Reading an antibody interface on a ribonuclease P protein

This site poses a mixed chemical problem: nonpolar side chains that need covering lie among acids, histidines and exposed backbone that need polar partners. The target is the protein component of ribonuclease P from Microbacteriaceae, and the binder is an antibody Fv. All structures and changes in binding here are computed, not measured.

Target sequence: MLAKANRLVRADDYRRLVRRGHRVATPHAVVYIAHSDDLRSPRFGFIVAKTVGIAADRNLVRRRLKALSFMAMSGVPAGTEIVIRALPGSAQAGWDILRSEIWDVLSGGVTRK

Starting antibody: VH: EVQLVESGGGLVQPGGSLRLSCAASGFTFSSNNAHWVRQAPGKGLEWVGLISLKSGKTIYDPKFQDRATISADNSKNTAYLQMNSLRAEDTAVYYCARGRAAYMDYWGQGTLVTVSS VL: DIQMTQSPSSLSASVGDRVTITCRASRDISIWLNWYQQKPGKAPKVLIYYANALYEGVPSRFSGSGSGTDYTLTISSLQPEDFATYYCLQYQPNTYTFGQGTKVEIK

Backbone model:
């Protein structure tokens, strides 16, 4: 599970990432990437809005993105800050599609063997 | 004003050692990485290693791991590179650089180490 | 071990030319790639990070592109101050590997 130390929690951090972060879009997610002034472990935030679906769909997508971030974290440079916004269709895409999209952005080929 | 100044270069005999210093100012030293990068005359850049100034953890390019030691003294805002068993191919300008998560943004001017008899 | 191969090793160009430099990684390195510029006798300067993000203060004629294994630095209209050697750098978290460099010379 994604530890508390690896979470972005402040609204200001979410706004900064969405407003000024480096943007990488996939079919079912937008990934915003920035770096902090210090080299702490990577930190992740998640935006799963009502456009994704009903509460059950949103909870499912949120759990999947958290799990994928935990899995991908070892390939992400220290000091990196990441917000993942889920897009419409992400609840229906399934685990494997989300996994490949998020993995390609964060880890590339680091663990593909 | 961010500054990094390398020192300790000079002439060294084969089999000898170097110990370089990187004095830093103008930023919160302990919140960064310090990198060592070298460049042989007329050649490309070669990464030697880094130290996390927060944790003291070091990472090296494998070709240097057996003979290089990177350290820091945060009270002096200074990082160090020690290399042993020097050879002619270790002749290079040695740079230190401040590392952020995304890039190395500030570099020193470099110090030349010449390994020759 | 990741190998980074730049092409070409050198090129000659005129002021105003569009210049393209490529970098190929031996494995998928995603966005974790920089471009650096180095002028003779000087330390390198970062131009591009996250494969295509422009470092603050770098002129907009510089751009980065690519993902996976193939990356490109483009100078849309070469200026006199752009004659330099350019290096790509992969930095996925355990290792840092420079390409061998591309020297851009005046024609």
């Amino acid at each position: 599970m994604l530890a508390k130390a690896n979470r972005l929690v402040r609204a200001d951090d979410y706004r900064r990432l969405v407003r000024r972060g480096h943007r990488v879009a996939t079919p079912h997610a937008v990934v915003y990437i920035a770096h902090s002034d210090d080299l702490r472990s990577p930190r992740f935030g998640f935006i799963v809005a009502k456009t994704v679906g009903i509460a059950a769909d949103r909870n499912l997508v949120r759990r999947r993105l958290k799990a994928l971030s935990f899995m991908a974290m070892s390939g992400v440079p220290a000091g990196t800050e990441i917000v993942i916004r889920a897009l419409p269709g992400s609840a229906q895409a399934g685990w494997d599609i989300l996994r490949s999209e998020i993995w390609d952005v964060l880890s590339g080929g680091v663990t593909r063997k | 004003e961010v500054q990094l100044v390398e020192s300790g270069g000079g002439l060294v005999q084969p089999g000898g050692s170097l110990r370089l210093s990187c004095a830093a100012s103008g930023f919160t030293f302990s919140s960064n990485n310090a990198h060592w990068v070298r460049q042989a005359p007329g050649k490309g850049l070669e990464w030697v290693g880094l130290i996390s100034l927060k944790s003291g953890k070091t990472i090296y390019d494998p070709k240097f791991q057996d003979r290089a030691t990177i350290s820091a003294d945060n009270s002096k805002n200074t990082a160090y590179l020690q290399m042993n068993s020097l050879r002619a191919e270790d002749t290079a300008v040695y740079y230190c650089a401040r590392g952020r998560a995304a890039y190395m943004d500030y570099w020193g001017q470099g110090t030349l180490v010449t390994v020759s008899s | 071990d990741i190998q980074m191969t730049q092409s070409p090793s050198s090129l000659s160009a005129s002021v105003g030319d569009r210049v393209t430099i490529t970098c190929r990684a031996s494995r998928d390195i995603s966005i974790w790639l920089n471009w650096y510029q180095q002028k003779p006798g000087k330390a390198p300067k970062v131009l591009i990070y996250y494969a295509n993000a422009l470092y603050e203060g770098v002129p907009s004629r510089f751009s980065g592109s690519g993902s996976g294994t193939d990356y490109t630095l483009t100078i849309s209209s070469l200026q006199p101050e752009d004659f330099a050697t350019y290096y790509c750098l992969q930095y996925q978290p355990n290792t840092y590997t420079f390409g061998q460099g591309t020297k851009v010379e005046i024609k």

Numbering is sequential along each chain. Residues marked heavy or light are the antibody's; all others are the target's. Each variant is built on and compared with the current lead, initially the starting antibody.

Problem: Heavy Asn32, in CDR-H1, grazes Asp37 and Leu39, while light Ala51, in CDR-L2, has no steady contact. What is the predicted effect of heavy Asn32Ser with light Ala51Arg?

Solution: Positive, and both mutations enter the current lead. Heavy Ser32 brushes Asp37, light Arg51 brushes Val24, and light Asn94 gains a hydrogen bond to the Ala78 backbone. Such faint contacts at the mutated positions do not explain the gain.

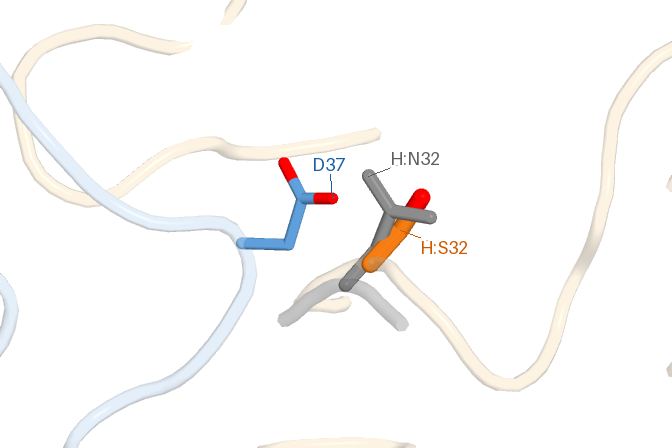
Heavy Asn32Ser near Asp37, with the old binder laid onto the new pose, the old side chain gray, the new one orange and the target blue. Throughout, dashed lines are the polar contacts of just the one model drawn; some don't hold up in repeat predictions, and the text doesn't count them.

Problem: Light Tyr50, in CDR-L2, lies against His22, Ile33 and Ala34 and hydrogen-bonds to His22, His35 and the Ala34 backbone. How does light Tyr50Thr alter recognition?

Solution: Predicted recognition worsens sharply. Threonine keeps the His22 packing and His35 bond but loses the rest, and heavy Tyr103 leaves His35. A short side chain probably cannot span these strand residues as the ring does.

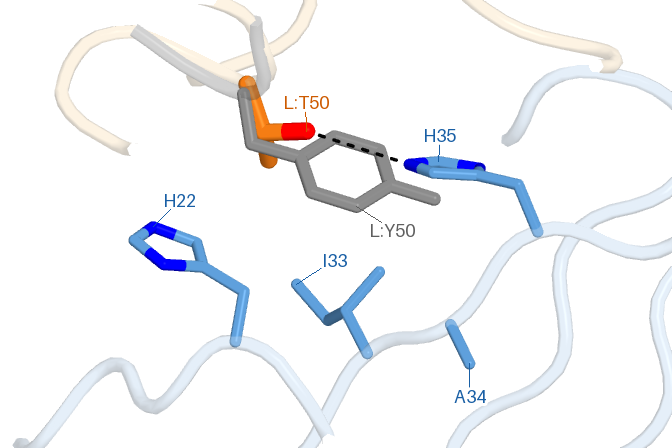
Light Tyr50Thr with His22, Ile33, Ala34 and His35.

Problem: Heavy Ser32 grazes Asp37. Light Trp32, in CDR-L1, covers Ile33, Val76, Pro77 and Thr80 and hydrogen-bonds to the Leu106 backbone. Does heavy Ser32Gly with light Trp32Asp weaken or strengthen binding?

Solution: It greatly weakens predicted binding, and the complex cannot be modelled with confidence. Replacing a broad ring with a small charge on a largely nonpolar patch is the likelier cause, though the glycine may contribute.

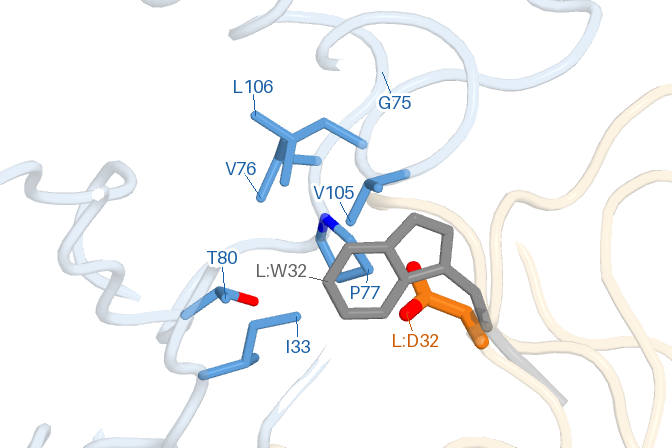
Light Trp32Asp laid onto the earlier design's pose, with Ile33, Val76, Pro77, Thr80 and Leu106.

Problem: Light Ser30, in CDR-L1, hydrogen-bonds to the backbone of Asp104 and Val105. What is the expected outcome of light Ser30Asp?

Solution: Probably much diminished binding. The aspartate bonds to the Ser107 backbone instead, while light Asp28 loses its bond to Gly109 and light Gln92 its contacts with Ser107 and Val110. Asp104 and the carbonyls at this helix end likely repel an added negative charge.

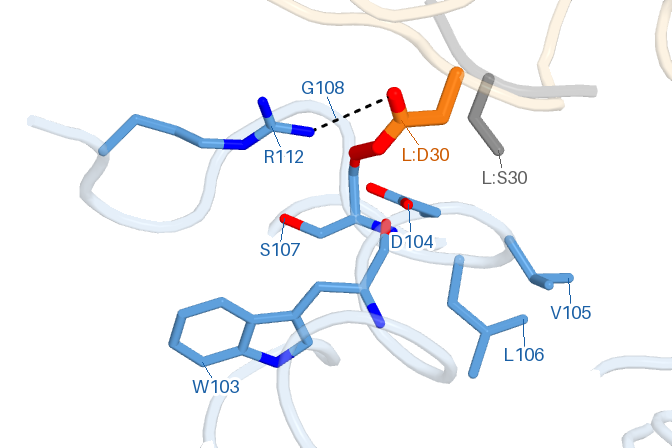
Light Ser30Asp with Asp104, Val105, Leu106 and Ser107.

Problem: Heavy Lys54, in CDR-H2, forms a salt bridge with Asp38 and lies near Arg40. Light Gln92, in CDR-L3, bonds to the Gly75 and Ser107 backbones and rests on Gly75 and Val110. Is there any benefit from heavy Lys54Arg with light Gln92Leu?

Solution: None; the pair is a large predicted liability. Arginine touches Asp38 without the salt bridge, and leucine, whose side chain cannot hydrogen-bond, keeps only the Gly75 packing. Either loss of polar contact could be responsible.

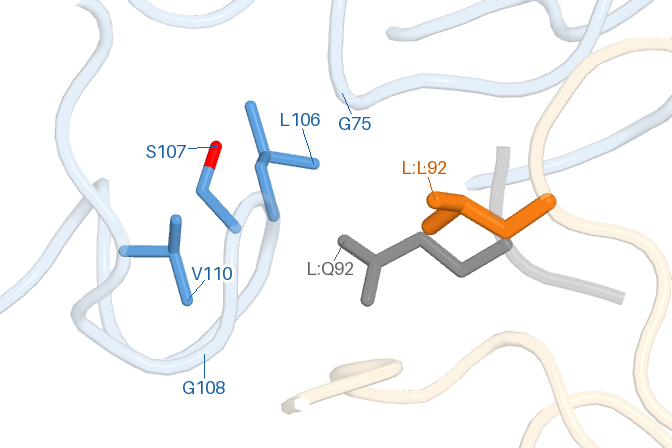
Light Gln92Leu with Gly75, Ser107 and Val110.

Problem: In CDR-H2, heavy Ser52 sits against Leu39, which heavy Ile59 just reaches. Indicate whether heavy Ser52Tyr with heavy Ile59Leu raises, lowers or preserves binding.

Solution: It lowers predicted binding. Tyrosine still meets Leu39, but leucine has no steady contact, and heavy Lys54 loses its packing on Asp38. The ring may crowd this target loop, though its effect cannot be separated from the leucine's.

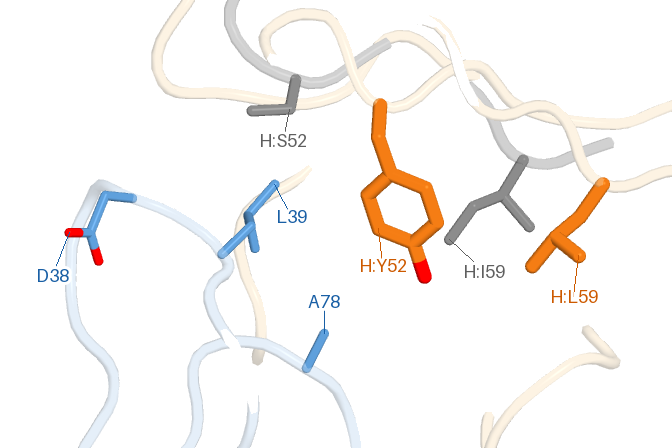
Heavy Ser52Tyr and heavy Ile59Leu with Asp38, Leu39 and Ala78.

Problem: Heavy Ser52 touches Leu39, and heavy Tyr103, in CDR-H3, leans on His35. What is the modelled effect of heavy Ser52Ala with heavy Tyr103Trp?

Solution: Negative. Neither new residue holds a steady contact, and heavy Arg100 also leaves His35. Alanine may offer too little, or tryptophan may fit poorly.

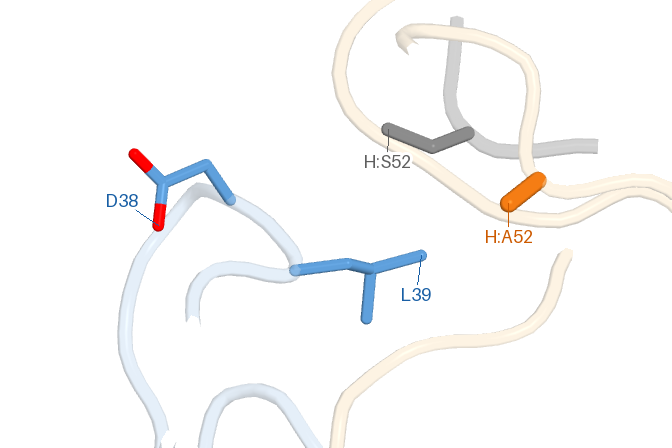
Heavy Ser52Ala with Asp38 and Leu39.

Problem: Heavy Ser31, in CDR-H1, skims Asp37, and heavy Ala101, in CDR-H3, contacts His35 and Gly79. How does heavy Ser31Asn with heavy Ala101Leu alter recognition?

Solution: Predicted recognition is about unchanged, so the current lead stays. Both positions keep their partners. Heavy Ser52 gains a bond to the Asp37 backbone while heavy Tyr103 leaves His35, possibly an even trade.

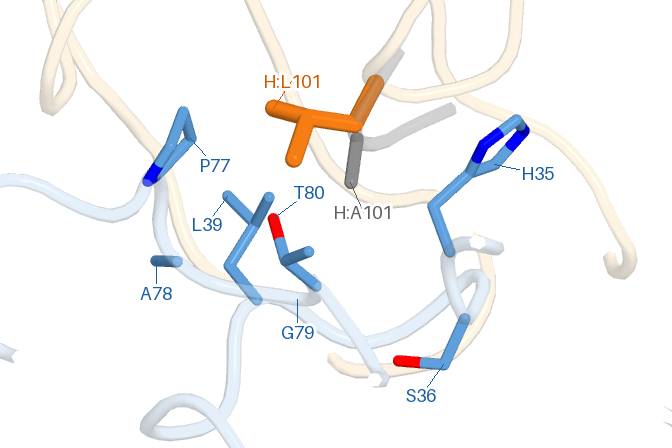
Heavy Ala101Leu with His35 and Gly79.

Problem: Heavy Asn33, in CDR-H1, touches Leu39, and light Trp32 covers the patch around Val76 and bonds to Leu106. Does heavy Asn33Phe with light Trp32Leu weaken or strengthen binding?

Solution: It severely weakens predicted binding, leaving no reliable docked structure. Leucine is nonpolar but lacks the indole's breadth and NH donor. Both variants lacking this tryptophan lose the pose, which suggests an anchor, although each carries a second mutation.

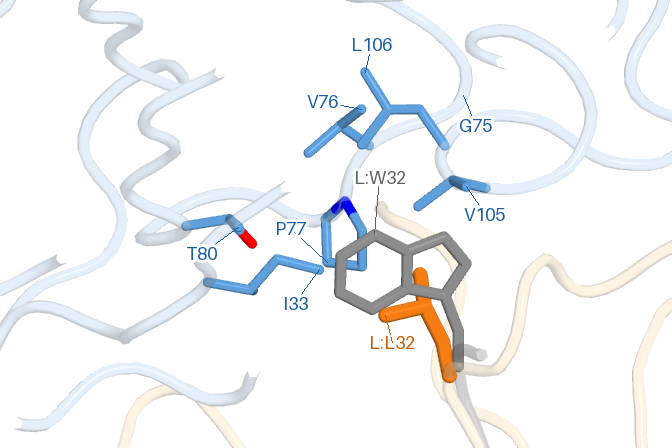
Light Trp32Leu laid onto the earlier design's pose, with Ile33, Val76, Pro77, Thr80 and Leu106.

Problem: Heavy Asn33 touches Leu39, and light Ser30 bonds to the Asp104 and Val105 backbone. What is the expected outcome of heavy Asn33Ser with light Ser30Gly?

Solution: Probably improved binding, and both mutations join the current lead. Heavy Ser33 has no steady contact, and light Gly30 only skims Asp104 through Ser107. Heavy Ser52 and heavy Ser55 gain bonds to the Asp37 and Asp38 backbones, respectively, while CDR-H3 loses packing on His35 and Gly79. Smaller residues may let the loops settle differently, but neither mutation can be credited alone.

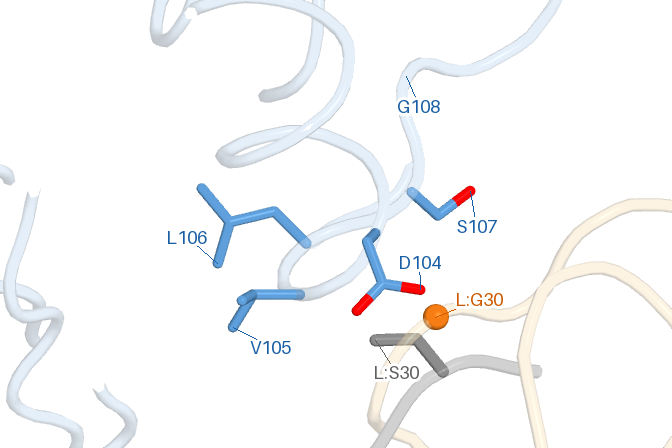
Light Ser30Gly with Asp104, Val105, Leu106 and Ser107.

Problem: In CDR-L3, light Gln92 now bonds to Ser107 and the Gly75 backbone, and light Asn94 to the Ala78 backbone. Is there any benefit from light Gln92Tyr with light Asn94Gln?

Solution: None; it is a predicted liability. Tyrosine lies on Gly75 and Ser107 without bonding, and the longer glutamine switches to the Ser74 backbone. Heavy Ser52 and heavy Ser55 also lose their bonds. The added packing apparently does not repay these losses.

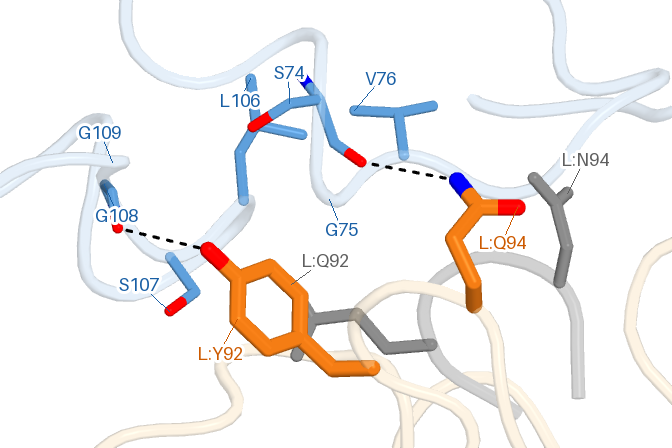
Light Gln92Tyr and light Asn94Gln with Ser74, Gly75 and Ser107.

Problem: Heavy Ser52 bonds to the Asp37 backbone and contacts Asp38 and Leu39, while light Pro93, in CDR-L3, rests on Gly75. Indicate whether heavy Ser52Met with light Pro93Ile raises, lowers or preserves binding.

Solution: It roughly preserves predicted binding and is not kept. The pose shifts, with methionine grazing Ala78 and isoleucine meeting Val110. New contacts from heavy Ser31 and heavy Arg100 to Asp38 and Asp37 may offset those lost by CDR-H2.

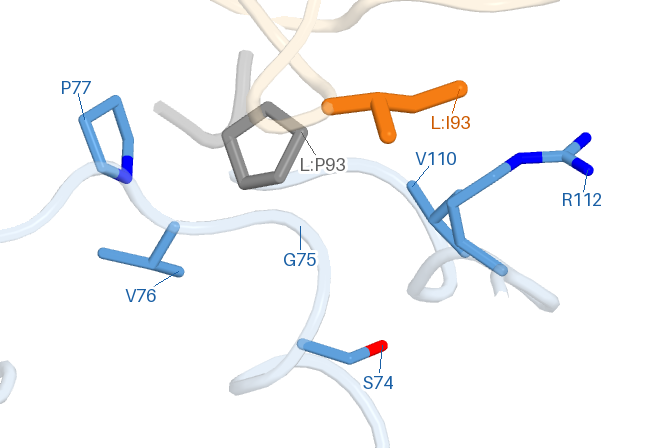
Light Pro93Ile with Gly75 and Val110.

Problem: Light Gln92 bonds to Gly75 and Ser107, and light Asn94 to Ala78. What is the predicted effect of light Gln92Thr with light Asn94Met?

Solution: Essentially neutral, so the current lead stands. Threonine keeps the Gly75 backbone bond, methionine only brushes Ala78, and light Arg51 loses a bond to the Asp104 backbone. Leucine and tyrosine at light 92 both lost the Gly75 bond, so it may matter more than those to Ser107 and Ala78.

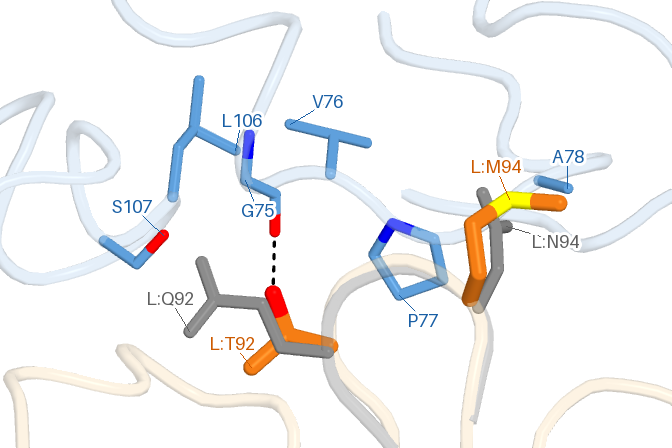
Light Gln92Thr and light Asn94Met with Gly75, Ala78 and Ser107.

Problem: Light Pro93 sits against Gly75. How does light Pro93Gly alter recognition?

Solution: Predicted recognition improves, and this variant becomes the current lead. The glycine makes a backbone-to-backbone hydrogen bond with Gly75, while light Gln92 gives up its own bond there and gains packing on Val110. Removing the proline ring frees a backbone NH, and having no side chain probably permits a close approach.

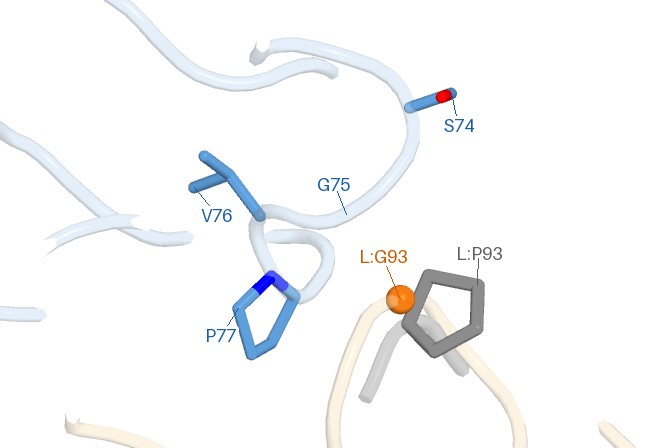
Light Pro93Gly with Ser74, Gly75, Val76 and Pro77.

Problem: Light Tyr50 now covers His22 and Ile33 and bonds to His35, and light Gly93 pairs with the Gly75 backbone. Does light Tyr50Phe with light Gly93Val weaken or strengthen binding?

Solution: It weakens predicted binding. Phenylalanine keeps the packing but, lacking a hydroxyl, loses the His35 bond. Valine loses the backbone pairing and only grazes Ser74, Gly75 and Val110. Either missing bond could explain the decline.

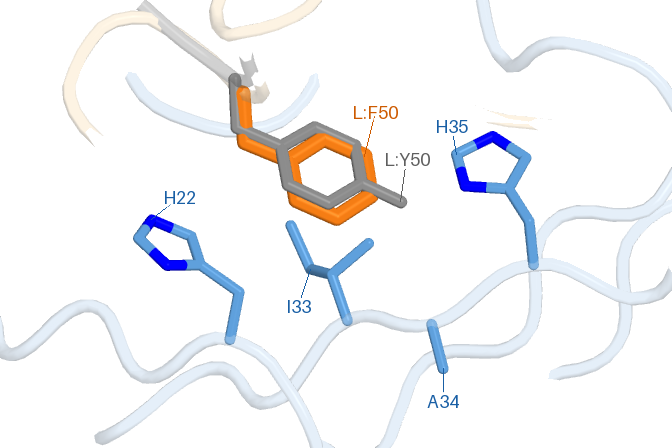
Light Tyr50Phe with His22, Ile33, Ala34 and His35.

Problem: Light Tyr50 again starts against His22 and Ile33, bonded to His35. What is the expected outcome of light Tyr50Ser?

Solution: Probably diminished binding. Serine touches His22 and bonds to it through the backbone, but loses Ile33 and His35. Light Asn52 and light Ala53 gain contacts with His22, evidently too little to compensate. As with threonine, a hydroxyl seems insufficient without the ring.

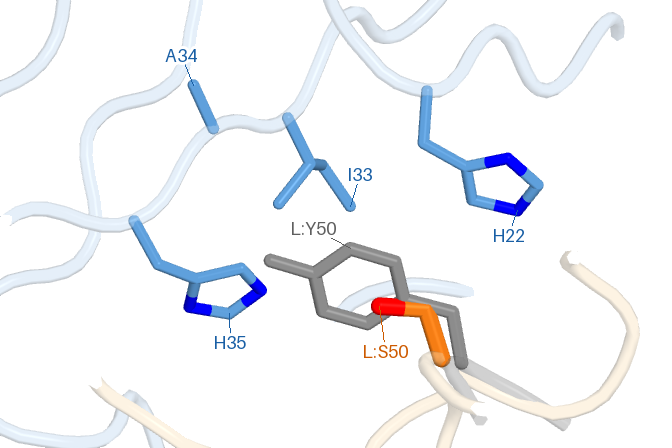
Light Tyr50Ser with His22, Ile33, Ala34 and His35.

The best design carries heavy Asn32Ser and Asn33Ser and light Ser30Gly, Ala51Arg and Pro93Gly. It is predicted to bind far better than the starting antibody, with a confidently modelled interface.

Final antibody: VH: EVQLVESGGGLVQPGGSLRLSCAASGFTFSSSSAHWVRQAPGKGLEWVGLISLKSGKTIYDPKFQDRATISADNSKNTAYLQMNSLRAEDTAVYYCARGRAAYMDYWGQGTLVTVSS VL: DIQMTQSPSSLSASVGDRVTITCRASRDIGIWLNWYQQKPGKAPKVLIYYRNALYEGVPSRFSGSGSGTDYTLTISSLQPEDFATYYCLQYQGNTYTFGQGTKVEIK

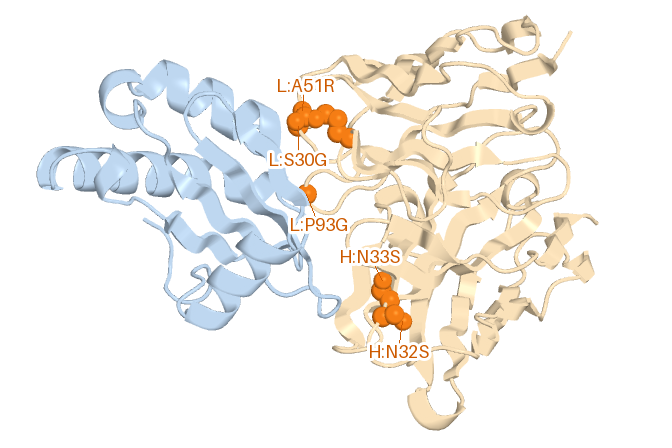
The whole final complex, with the target pale blue, the binder pale orange and side chains that differ from the start as orange spheres.

For this target, the predictions favor two light-chain aromatics. Light Trp32 covers Ile33, Val76, Pro77, Thr80 and Leu106 and bonds to the Leu106 backbone, while light Tyr50 supplies a ring for His22 and Ile33 and a hydroxyl for His35.

Around them, the models favor close approach to target backbone: glycine at light 93, a hydrogen-bonding residue such as glutamine or threonine at light 92, and, less certainly, glycine at light 30. Light Arg51 ends up in a salt bridge with Asp104, though its contribution is never isolated. On the heavy chain, serines at 52 and 55 bond to the Asp37 and Asp38 backbones, while heavy Leu50, Lys57 and Ile59 gather around Leu39.

The predictions argue against shrinking either aromatic or placing an acid at light 30. More tentatively, since these mutations come in pairs, they discourage leucine or tyrosine at light 92 and any substitution that leaves the Gly75 backbone without a partner.